Designing a minibinder against a probable phosphoglycerate mutase

Let's begin with a phenylalanine. It sits in a helix near the end of the target chain, and strand and loop residues of our 93-residue starting minibinder gather around it. The target is a probable phosphoglycerate mutase from Bacillota. Every structure here is computed rather than measured, as is every verdict on whether a swap strengthens, weakens or maintains binding.

Here is the target: MKSVYLIRHGQTLFNKQKKIQGFSDSPLTEVGIKQAAIAGKHVLDLNLKFDDAYSSTSERASDTLELIADVPYKRIKGLREWNFGDLEAEGEHLNPPLPYRDFFVQFGGEDEFDFQHRINTTITQLAEESDGENILMVSHGAMCIMFLGKTNKD

And here is the starting binder: MTPREQLDRLLDALDERGGAIVYGNIIRFNYNANRPIRFGRPVSVEFPDDPDEPPRIYHTVAPNGDYNDPSSYRVREVTPAEAFAALEADDDQ

The predicted pose of the binder on its target:
Amino acid sequence: MKSVYLIRHGQTLFNKQKKIQGFSDSPLTEVGIKQAAIAGKHVLDLNLKFDDAYSSTSERASDTLELIADVPYKRIKGLREWNFGDLEAEGEHLNPPLPYRDFFVQFGGEDEFDFQHRINTTITQLAEESDGENILMVSHGAMCIMFLGKTNKD
Amino acid sequence: MTPREQLDRLLDALDERGGAIVYGNIIRFNYNANRPIRFGRPVSVEFPDDPDEPPRIYHTVAPNGDYNDPSSYRVREVTPAEAFAALEADDDQ
């Protein structure tokens, strides 16, 4: 049995500016750094030692991981956020309500099934390949929303 | 049984049955090769950042059993008893 710890990166400049951020990237804000430090404190308080650690290839994710734990880690393209295509860096007001479905396909992004398949396959493959008991994965907001099933607002 | 004891029993059940425990930005779940990863954890317990606020318990339903269609998921807040019932129902699917 393996425990997987999925963590969303801390707040970034684009988050603060309410800009769409999928494959595009921006630096962590001071708030984002503090959020990562809080997550790191939880890790310390739980006396967690990670046997394997992974981030997405986005710098915001790897920077967050490094603030949480001082461990070797691998950067994994499959852990990247949803690709929003040509709407990357545009205002978040352009987002449709959840669920997104195929909305971003018209902009060269991923549809919901493709994103889900990529993330699910990636997490499964990393968990199967890991030899340890505690696995850290730092990724993004849409993965966390979908993993918890929060794709419809009731 | 006290509300704290009910919560502790639920957390133990989540660890055994593939539910999720959420602490702010951190989602924890146990991976088991016999229980494939899928979106829409049947039960999650979420601890808010404010320690004075009680944790919230959520049940996620995929109405036709189609866990590959996240647009169908419904999430509602539940009691510990409802959460235990949901975990039992999920094991049957």
């Amino acid at each position: 049995m393996k425990s997987v710890y999925l963590i969303r990166h801390g707040q970034t400049l684009f988050n603060k500016q309410k800009k769409i951020q999928g494959f595009s990237d921006s630096p962590l804000t001071e708030v984002g750094i503090k959020q990562a430090a809080i997550a790191g404190k939880h890790v310390l308080d739980l006396n967690l030692k990670f046997d394997d650690a992974y981030s997405s290839t986005s710098e915001r994710a790897s920077d967050t991981l490094e603030l949480i734990a001082d461990v070797p880690y691998k950067r994994i393209k499959g852990l990247r956020e949803w690709n929003f295509g040509d709407l990357e860096a545009e205002g978040e007001h352009l987002n449709p309500p959840l669920p997104y479905r195929d909305f971003f396909v018209q902009f060269g992004g991923e549809d919901e099934f493709d994103f889900q398949h990529r993330i699910n396959t990636t997490i499964t493959q990393l968990a199967e390949e890991s030899d340890g008991e505690n696995i850290l994965m730092v990724s993004h907001g849409a993965m966390c929303i979908m993993f918890l099933g929060k794709t419809n607002k009731d | 049984m006290t509300p704290r004891e009910q919560l502790d029993r639920l957390l133990d059940a989540l660890d055994e049955r593939g539910g999720a425990i959420v602490y702010g930005n951190i989602i924890r779940f146990n991976y088991n090769a016999n229980r494939p990863i899928r979106f829409g954890r049947p039960v999650s317990v979420e601890f808010p950042d404010d320690p004075d606020e009680p944790p919230r318990i959520y049940h996620t339903v995929a109405p036709n059993g189609d866990y590959n269609d996240p647009s169908s998921y419904r999430v509602r807040e539940v009691t510990p008893a409802e959460a235990f019932a949901a975990l039992e129902a999920d094991d049957d699917q």

That phenylalanine is the target's Phe147. Beside it, the binder's second strand pairs with the target's first, through backbone hydrogen bonds from binder Ile27, Phe29 and Tyr31 to target Lys2, Val4 and Leu6. The binder loops around Phe39 and Pro70 lie against nearby helices and loops. Each variant makes one swap in the working design, meaning the best binder so far.

1. We start in the second strand with p.Ile27Ser, which is computed to be unfavorable. Isoleucine rests against the target's Cys144, Phe147 and Leu148. Serine keeps the backbone hydrogen bond to target Leu6, but of that helical patch it reaches only Leu148. The strand pairing survives, so the likely cost is a greasy surface left poorly covered by a small polar group.

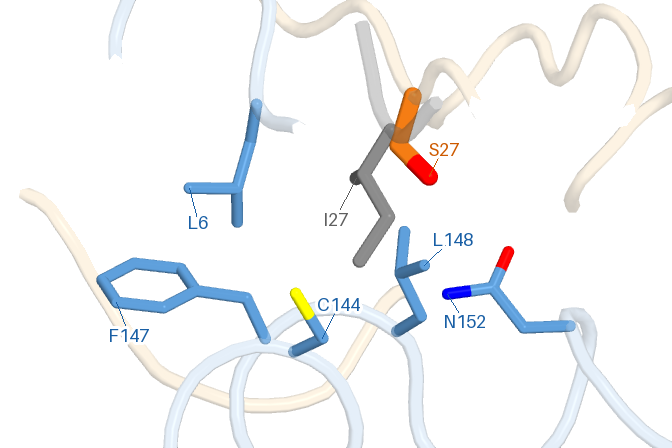
The p.Ile27Ser swap, with the old side chain in gray, the new one in orange, and target residues including Leu6, Cys144, Phe147 and Leu148 in blue. These views use one predicted model apiece and draw its polar contacts as dashes; some don't hold up in repeat predictions, and the text doesn't count them.

2. With p.Val22Ala, in the first strand, the binder is less likely to bind, by the model. Valine touches the target's Leu148, while alanine finds no lasting partner. Binder Thr60 also loses its hydrogen bond to the Leu148 backbone, suggesting that valine's branches help seat this part of the binder.

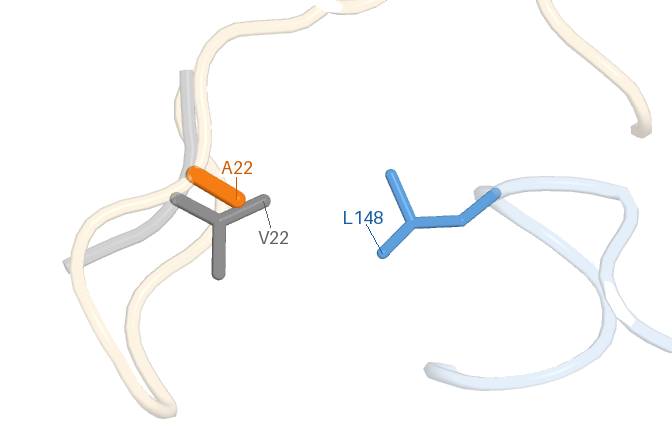
The p.Val22Ala swap beside target Leu148.

3. The loop swap p.Ser71Thr is computed to be neutral, so serine stays. Both residues lie against the target's Pro99 and Arg101, hydrogen bond to Arg101, and bond through their backbone to target Asn152. Threonine preserves the hydroxyl, and its extra methyl apparently adds little.

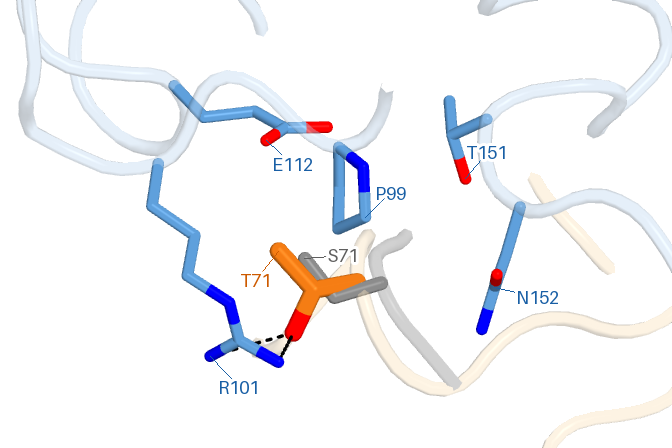
The p.Ser71Thr swap with target Pro99, Arg101 and Asn152.

4. In the fifth strand, p.Arg74Tyr leaves the binder about as likely to bind, by the model, and is not kept. Arginine leans on target Asn152, whereas tyrosine meets Lys153 and Asp154 at the very end of the target chain. Trading one contact along this tail for another seems to matter little.

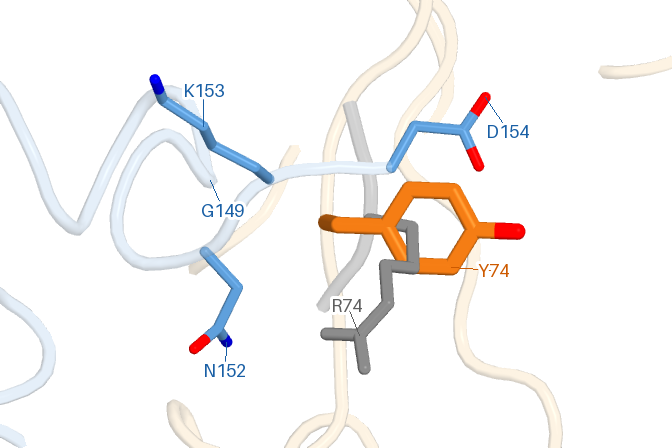
The p.Arg74Tyr swap near target Asn152, Lys153 and Asp154.

5. The loop swap p.Pro70Phe is computed to be favorable, and this variant becomes the working design. Proline touches the target's Glu112 and Gln116. Phenylalanine keeps both and extends to the target's Trp82, Ile145 and Met146, although a backbone hydrogen bond to target Thr151 goes. The ring plausibly fills a hydrophobic pocket that proline is too short to occupy.

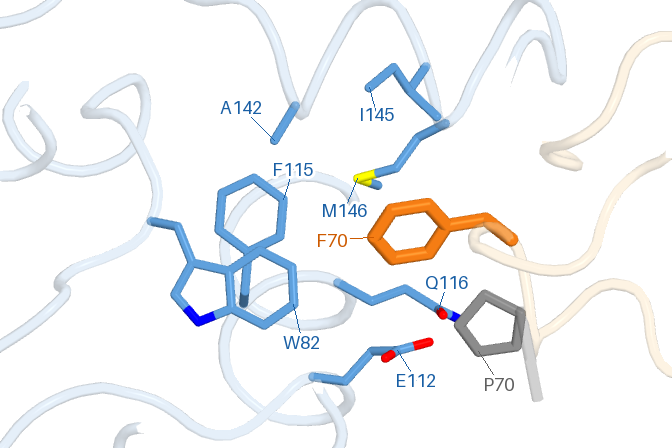
The p.Pro70Phe swap among target Trp82, Glu112, Gln116, Ile145 and Met146.

6. Back in the second strand, p.Arg28Lys makes no appreciable computed difference, and arginine remains. Either side chain lies along the target's Tyr5. Both offer a long carbon stem with a positive tip, which may be why they are interchangeable beside that ring.

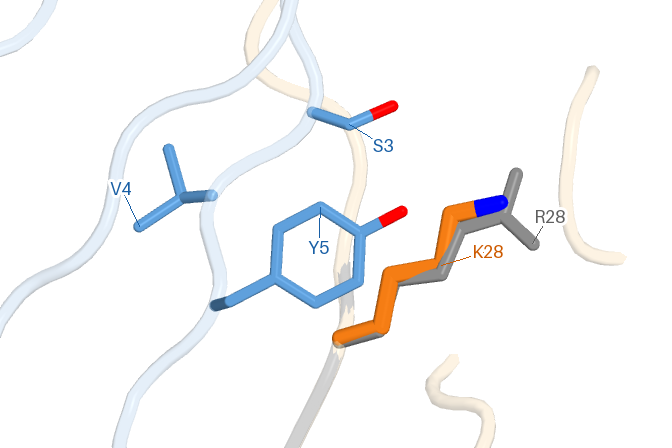
The p.Arg28Lys swap alongside target Ser3, Val4 and Tyr5.

7. Adding a hydroxyl to a loop residue with p.Phe39Tyr makes the binder less likely to bind, by the model. Both rings contact the target's Asn120, Met146 and Phe147. Tyrosine gains a hydrogen bond to Asn120 but lets go of target Gln116, and binder Ile37 loses its backbone bond to Asn120. The new bond may simply replace an old one, without repaying the cost of taking a hydroxyl out of water.

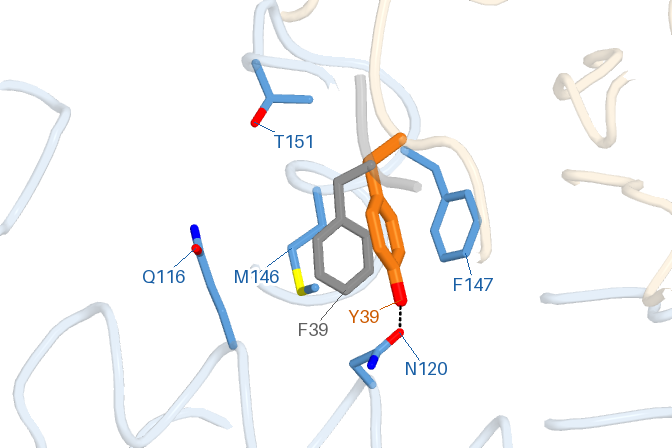
The p.Phe39Tyr swap with target Gln116, Asn120, Met146 and Phe147.

8. One residue along, p.Gly40Pro gives a variant that is more likely to bind, by the model, and it joins Phe70 in the working design. The contacts don't explain this. Glycine makes a backbone hydrogen bond with target Met146, while proline loses it and only grazes Met146 and Phe147. Perhaps proline's ring stiffens the loop in a useful shape, but that is conjecture.

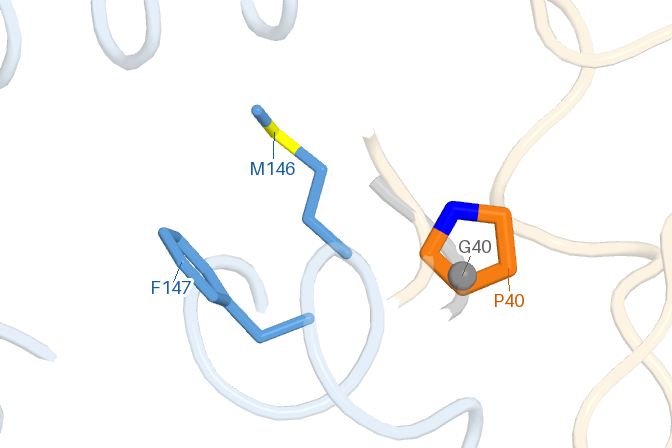
The p.Gly40Pro swap next to target Met146 and Phe147.

9. Returning to position 71, p.Ser71Asp is computed to be unfavorable. In the current working design, this serine hydrogen bonds to the target's Glu112 through both side chain and backbone. Aspartate gives up those bonds and sits against target Leu98 and Pro99, while binder Phe70 loses touch with target Trp82. Repulsion between aspartate and glutamate is a reasonable explanation.

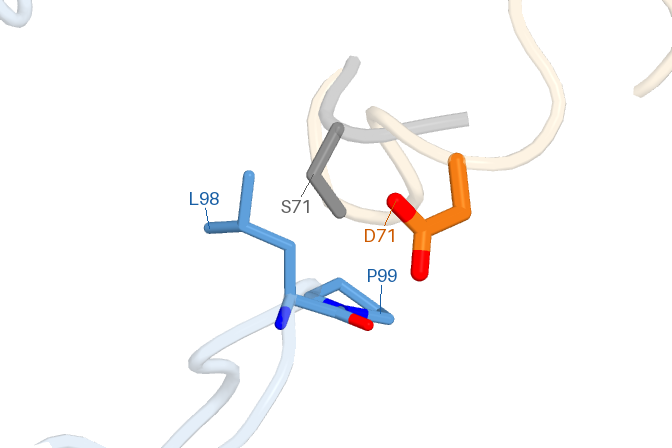
The p.Ser71Asp swap near target Leu98 and Pro99, with the old binder laid onto the new pose.

10. For p.Asn25Leu, in the loop before the second strand, the computed effect is neutral, so asparagine stays. Its contacts with the target around Ile7, Arg8 and Ala39 are faint. Leucine settles against target Gln35 and Ala39 and adds a backbone hydrogen bond to target Asn152. Notice that extra contact need not improve the prediction.

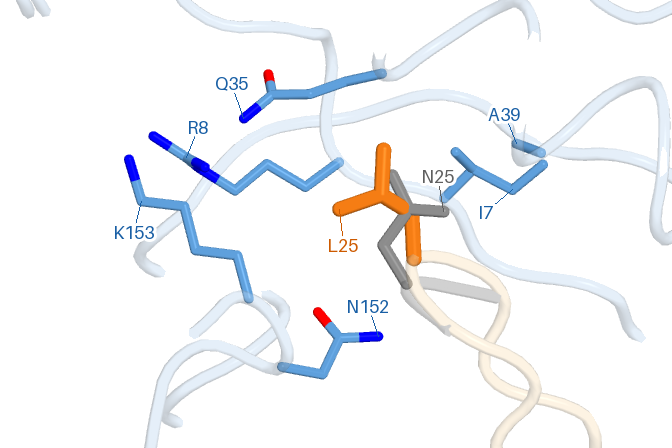
The p.Asn25Leu swap with target Ile7, Arg8, Gln35, Ala39 and Asn152.

11. In the first strand, p.Tyr23Gln is computed to be strongly unfavorable. Tyrosine lies against Leu46 in a target helix, and glutamine holds no stable contact. The hydrogen bond from binder Asp49 to target His42 disappears too. A broad ring probably covers the leucine in a way that a flexible polar chain cannot.

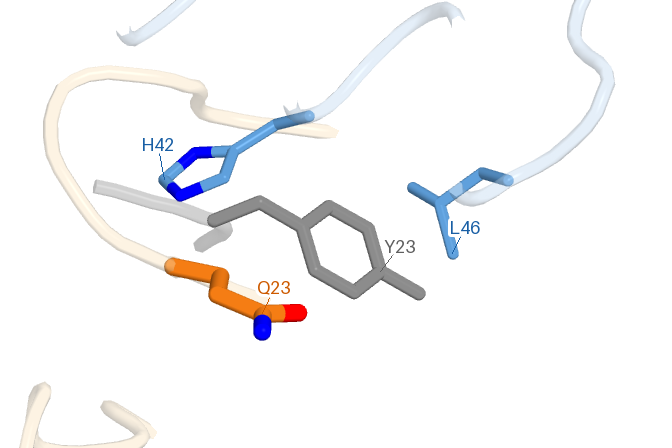
The p.Tyr23Gln swap beside target His42 and Leu46.

12. The loop variant p.Ser72Val is less likely to bind, by the model. Serine only brushes target Glu112, whereas valine meets target Leu98 and Pro99. That looks like a sensible hydrophobic match, so the contacts leave the result unexplained. A branched residue may fit this loop's backbone poorly.

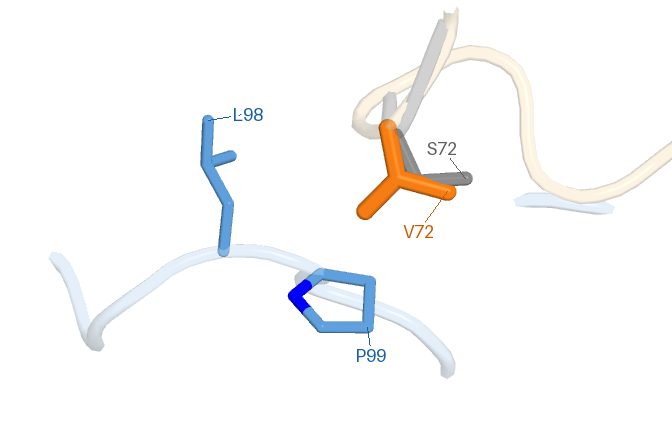
The p.Ser72Val swap facing target Leu98 and Pro99.

13. With p.Ile26Gly, in the second strand, the binder is far less likely to bind, by the model. Isoleucine bridges the target's strand, at Tyr5 and Ile7, and its helix, at Ala39. Glycine scarcely reaches the target, and binder Tyr23 parts from target Leu46. Lost hydrophobic packing and a floppier strand could both contribute.

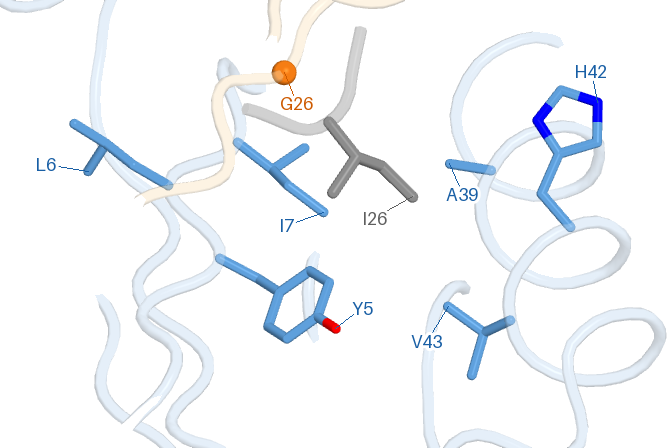
The p.Ile26Gly swap with target Tyr5, Leu6, Ile7 and Ala39.

14. Position 71 now takes a large aromatic residue, p.Ser71Trp, and the swap is computed to be unfavorable. Tryptophan spreads across the target's Trp82, Leu98, Pro99, Glu112 and Ile145, but forfeits serine's hydrogen bonds to Glu112. Together with the aspartate result, and threonine's neutrality in the starting binder, this suggests that a small hydroxyl-bearing residue suits the position.

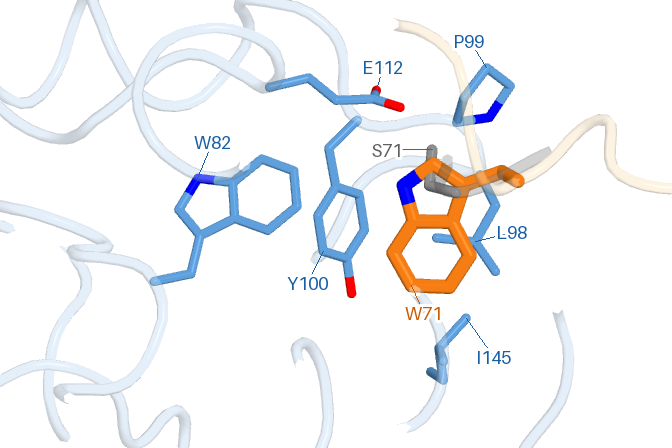
The p.Ser71Trp swap among target Trp82, Leu98, Pro99, Glu112 and Ile145.

15. By the model, the fifth-strand variant p.Val75Tyr is less likely to bind. Valine sits against the target's Gly149 and Lys150. Tyrosine keeps Lys150 but leaves Gly149 for the target's tail, touching Asn152 and Lys153 and making backbone hydrogen bonds with Asn152 and Asp154. Meanwhile, binder Ile37 loses contact with target Phe147. Gains on a possibly mobile tail may not compensate for rearranged packing nearby.

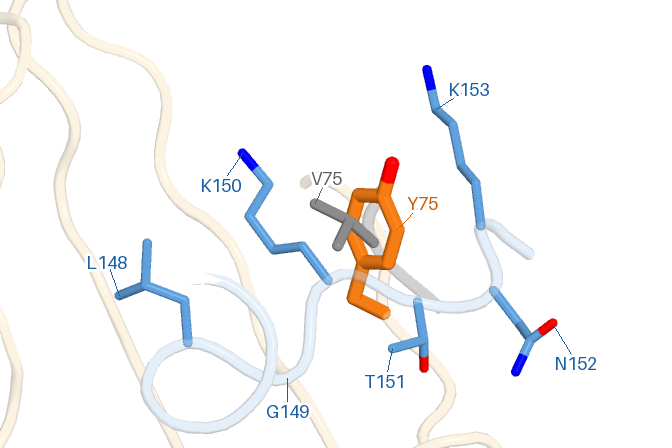
The p.Val75Tyr swap with target Gly149, Lys150, Asn152 and Lys153.

16. In the fourth strand, p.Thr60Leu is computed to be highly unfavorable. Threonine touches target Leu148 and hydrogen bonds to its backbone. Leucine's side chain cannot make that bond and hardly meets the target. The whole binder shifts, separating its Val22, Ile26 and Phe39 from target Leu148, Ala39 and Asn120, respectively. The missing hydroxyl, the added bulk or both could be responsible.

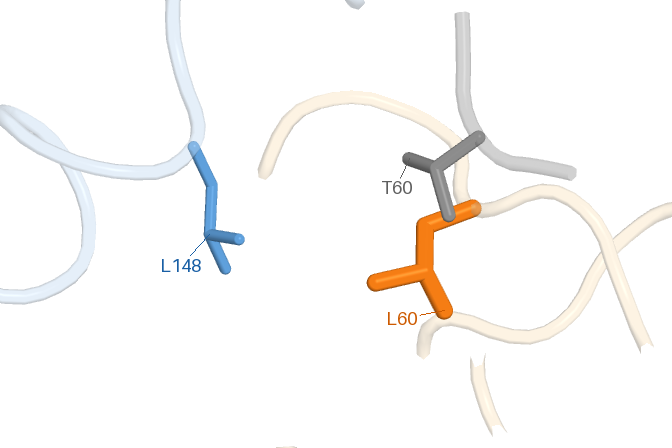
The p.Thr60Leu swap beside target Leu148, with the old binder laid onto the new pose.

17. The loop swap p.Phe70Pro restores the starting residue, and the binder is much less likely to bind, by the model. Proline retains the target's Glu112, Gln116 and Met146 but misses its Trp82, Phe115, Ala142 and Ile145. A backbone bond to target Thr151 returns, while binder residues 70 and 71 lose their hydrogen bonds to Glu112. With Pro40 present, the ring appears both to fill the pocket and to position its neighbor.

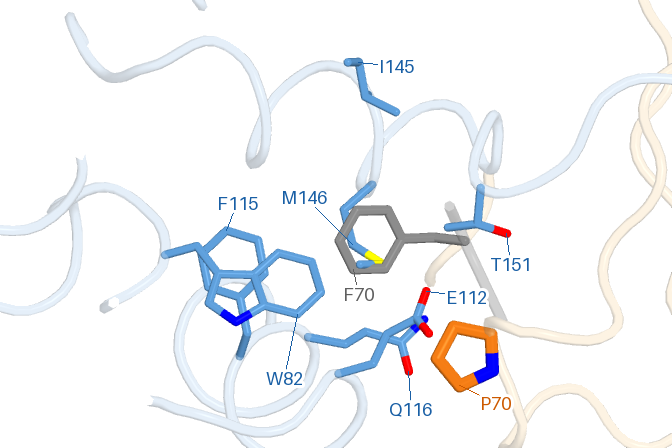
The p.Phe70Pro swap among target Trp82, Glu112, Phe115, Gln116, Ile145 and Met146.

The best design overall therefore carries p.Gly40Pro and p.Pro70Phe. By the model, it is far more likely to bind than the starting binder, and its interface is predicted with confidence.

Here is its sequence: MTPREQLDRLLDALDERGGAIVYGNIIRFNYNANRPIRFPRPVSVEFPDDPDEPPRIYHTVAPNGDYNDFSSYRVREVTPAEAFAALEADDDQ

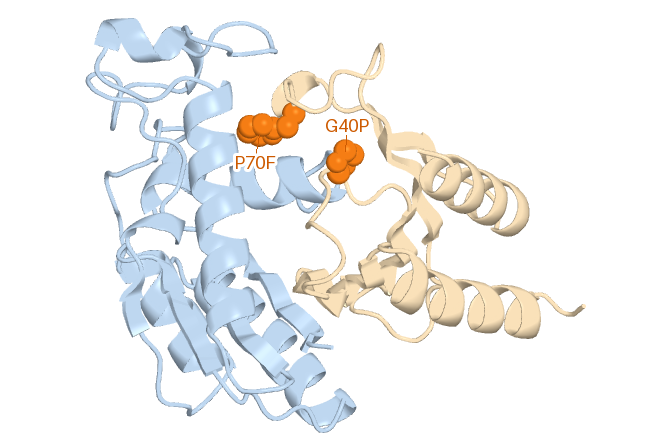
The whole final complex, with the target in pale blue, the binder in pale orange, and the changed side chains, Pro40 and Phe70, as orange spheres.

So what does this target want? The predictions favor a binder strand that pairs with the target's first strand and brings substantial hydrophobic side chains with it, notably Ile26 and Ile27. Around it, they favor binder Val22 on target Leu148, binder Tyr23 on target Leu46, and a plain phenylalanine at binder position 39 against target Phe147, where we began. They also favor proline at binder position 40, for reasons the contacts don't reveal, and phenylalanine at 70, reaching toward the target's Trp82, Ile145 and Met146.

Elsewhere, the predictions favor compact residues: binder Thr60 bonding to the backbone of target Leu148, binder Ser71 bonding to target Glu112, and binder Val75 against target Gly149 and Lys150. Binder positions 25, 28 and 74 each tolerate the one alternative tried. The computed results argue against trimming the binder's hydrophobic strand residues, adding a hydroxyl at 39, placing an acid at 71, or putting bulkier, greasier side chains at 60, 71, 72 and 75 in the hope of covering more surface.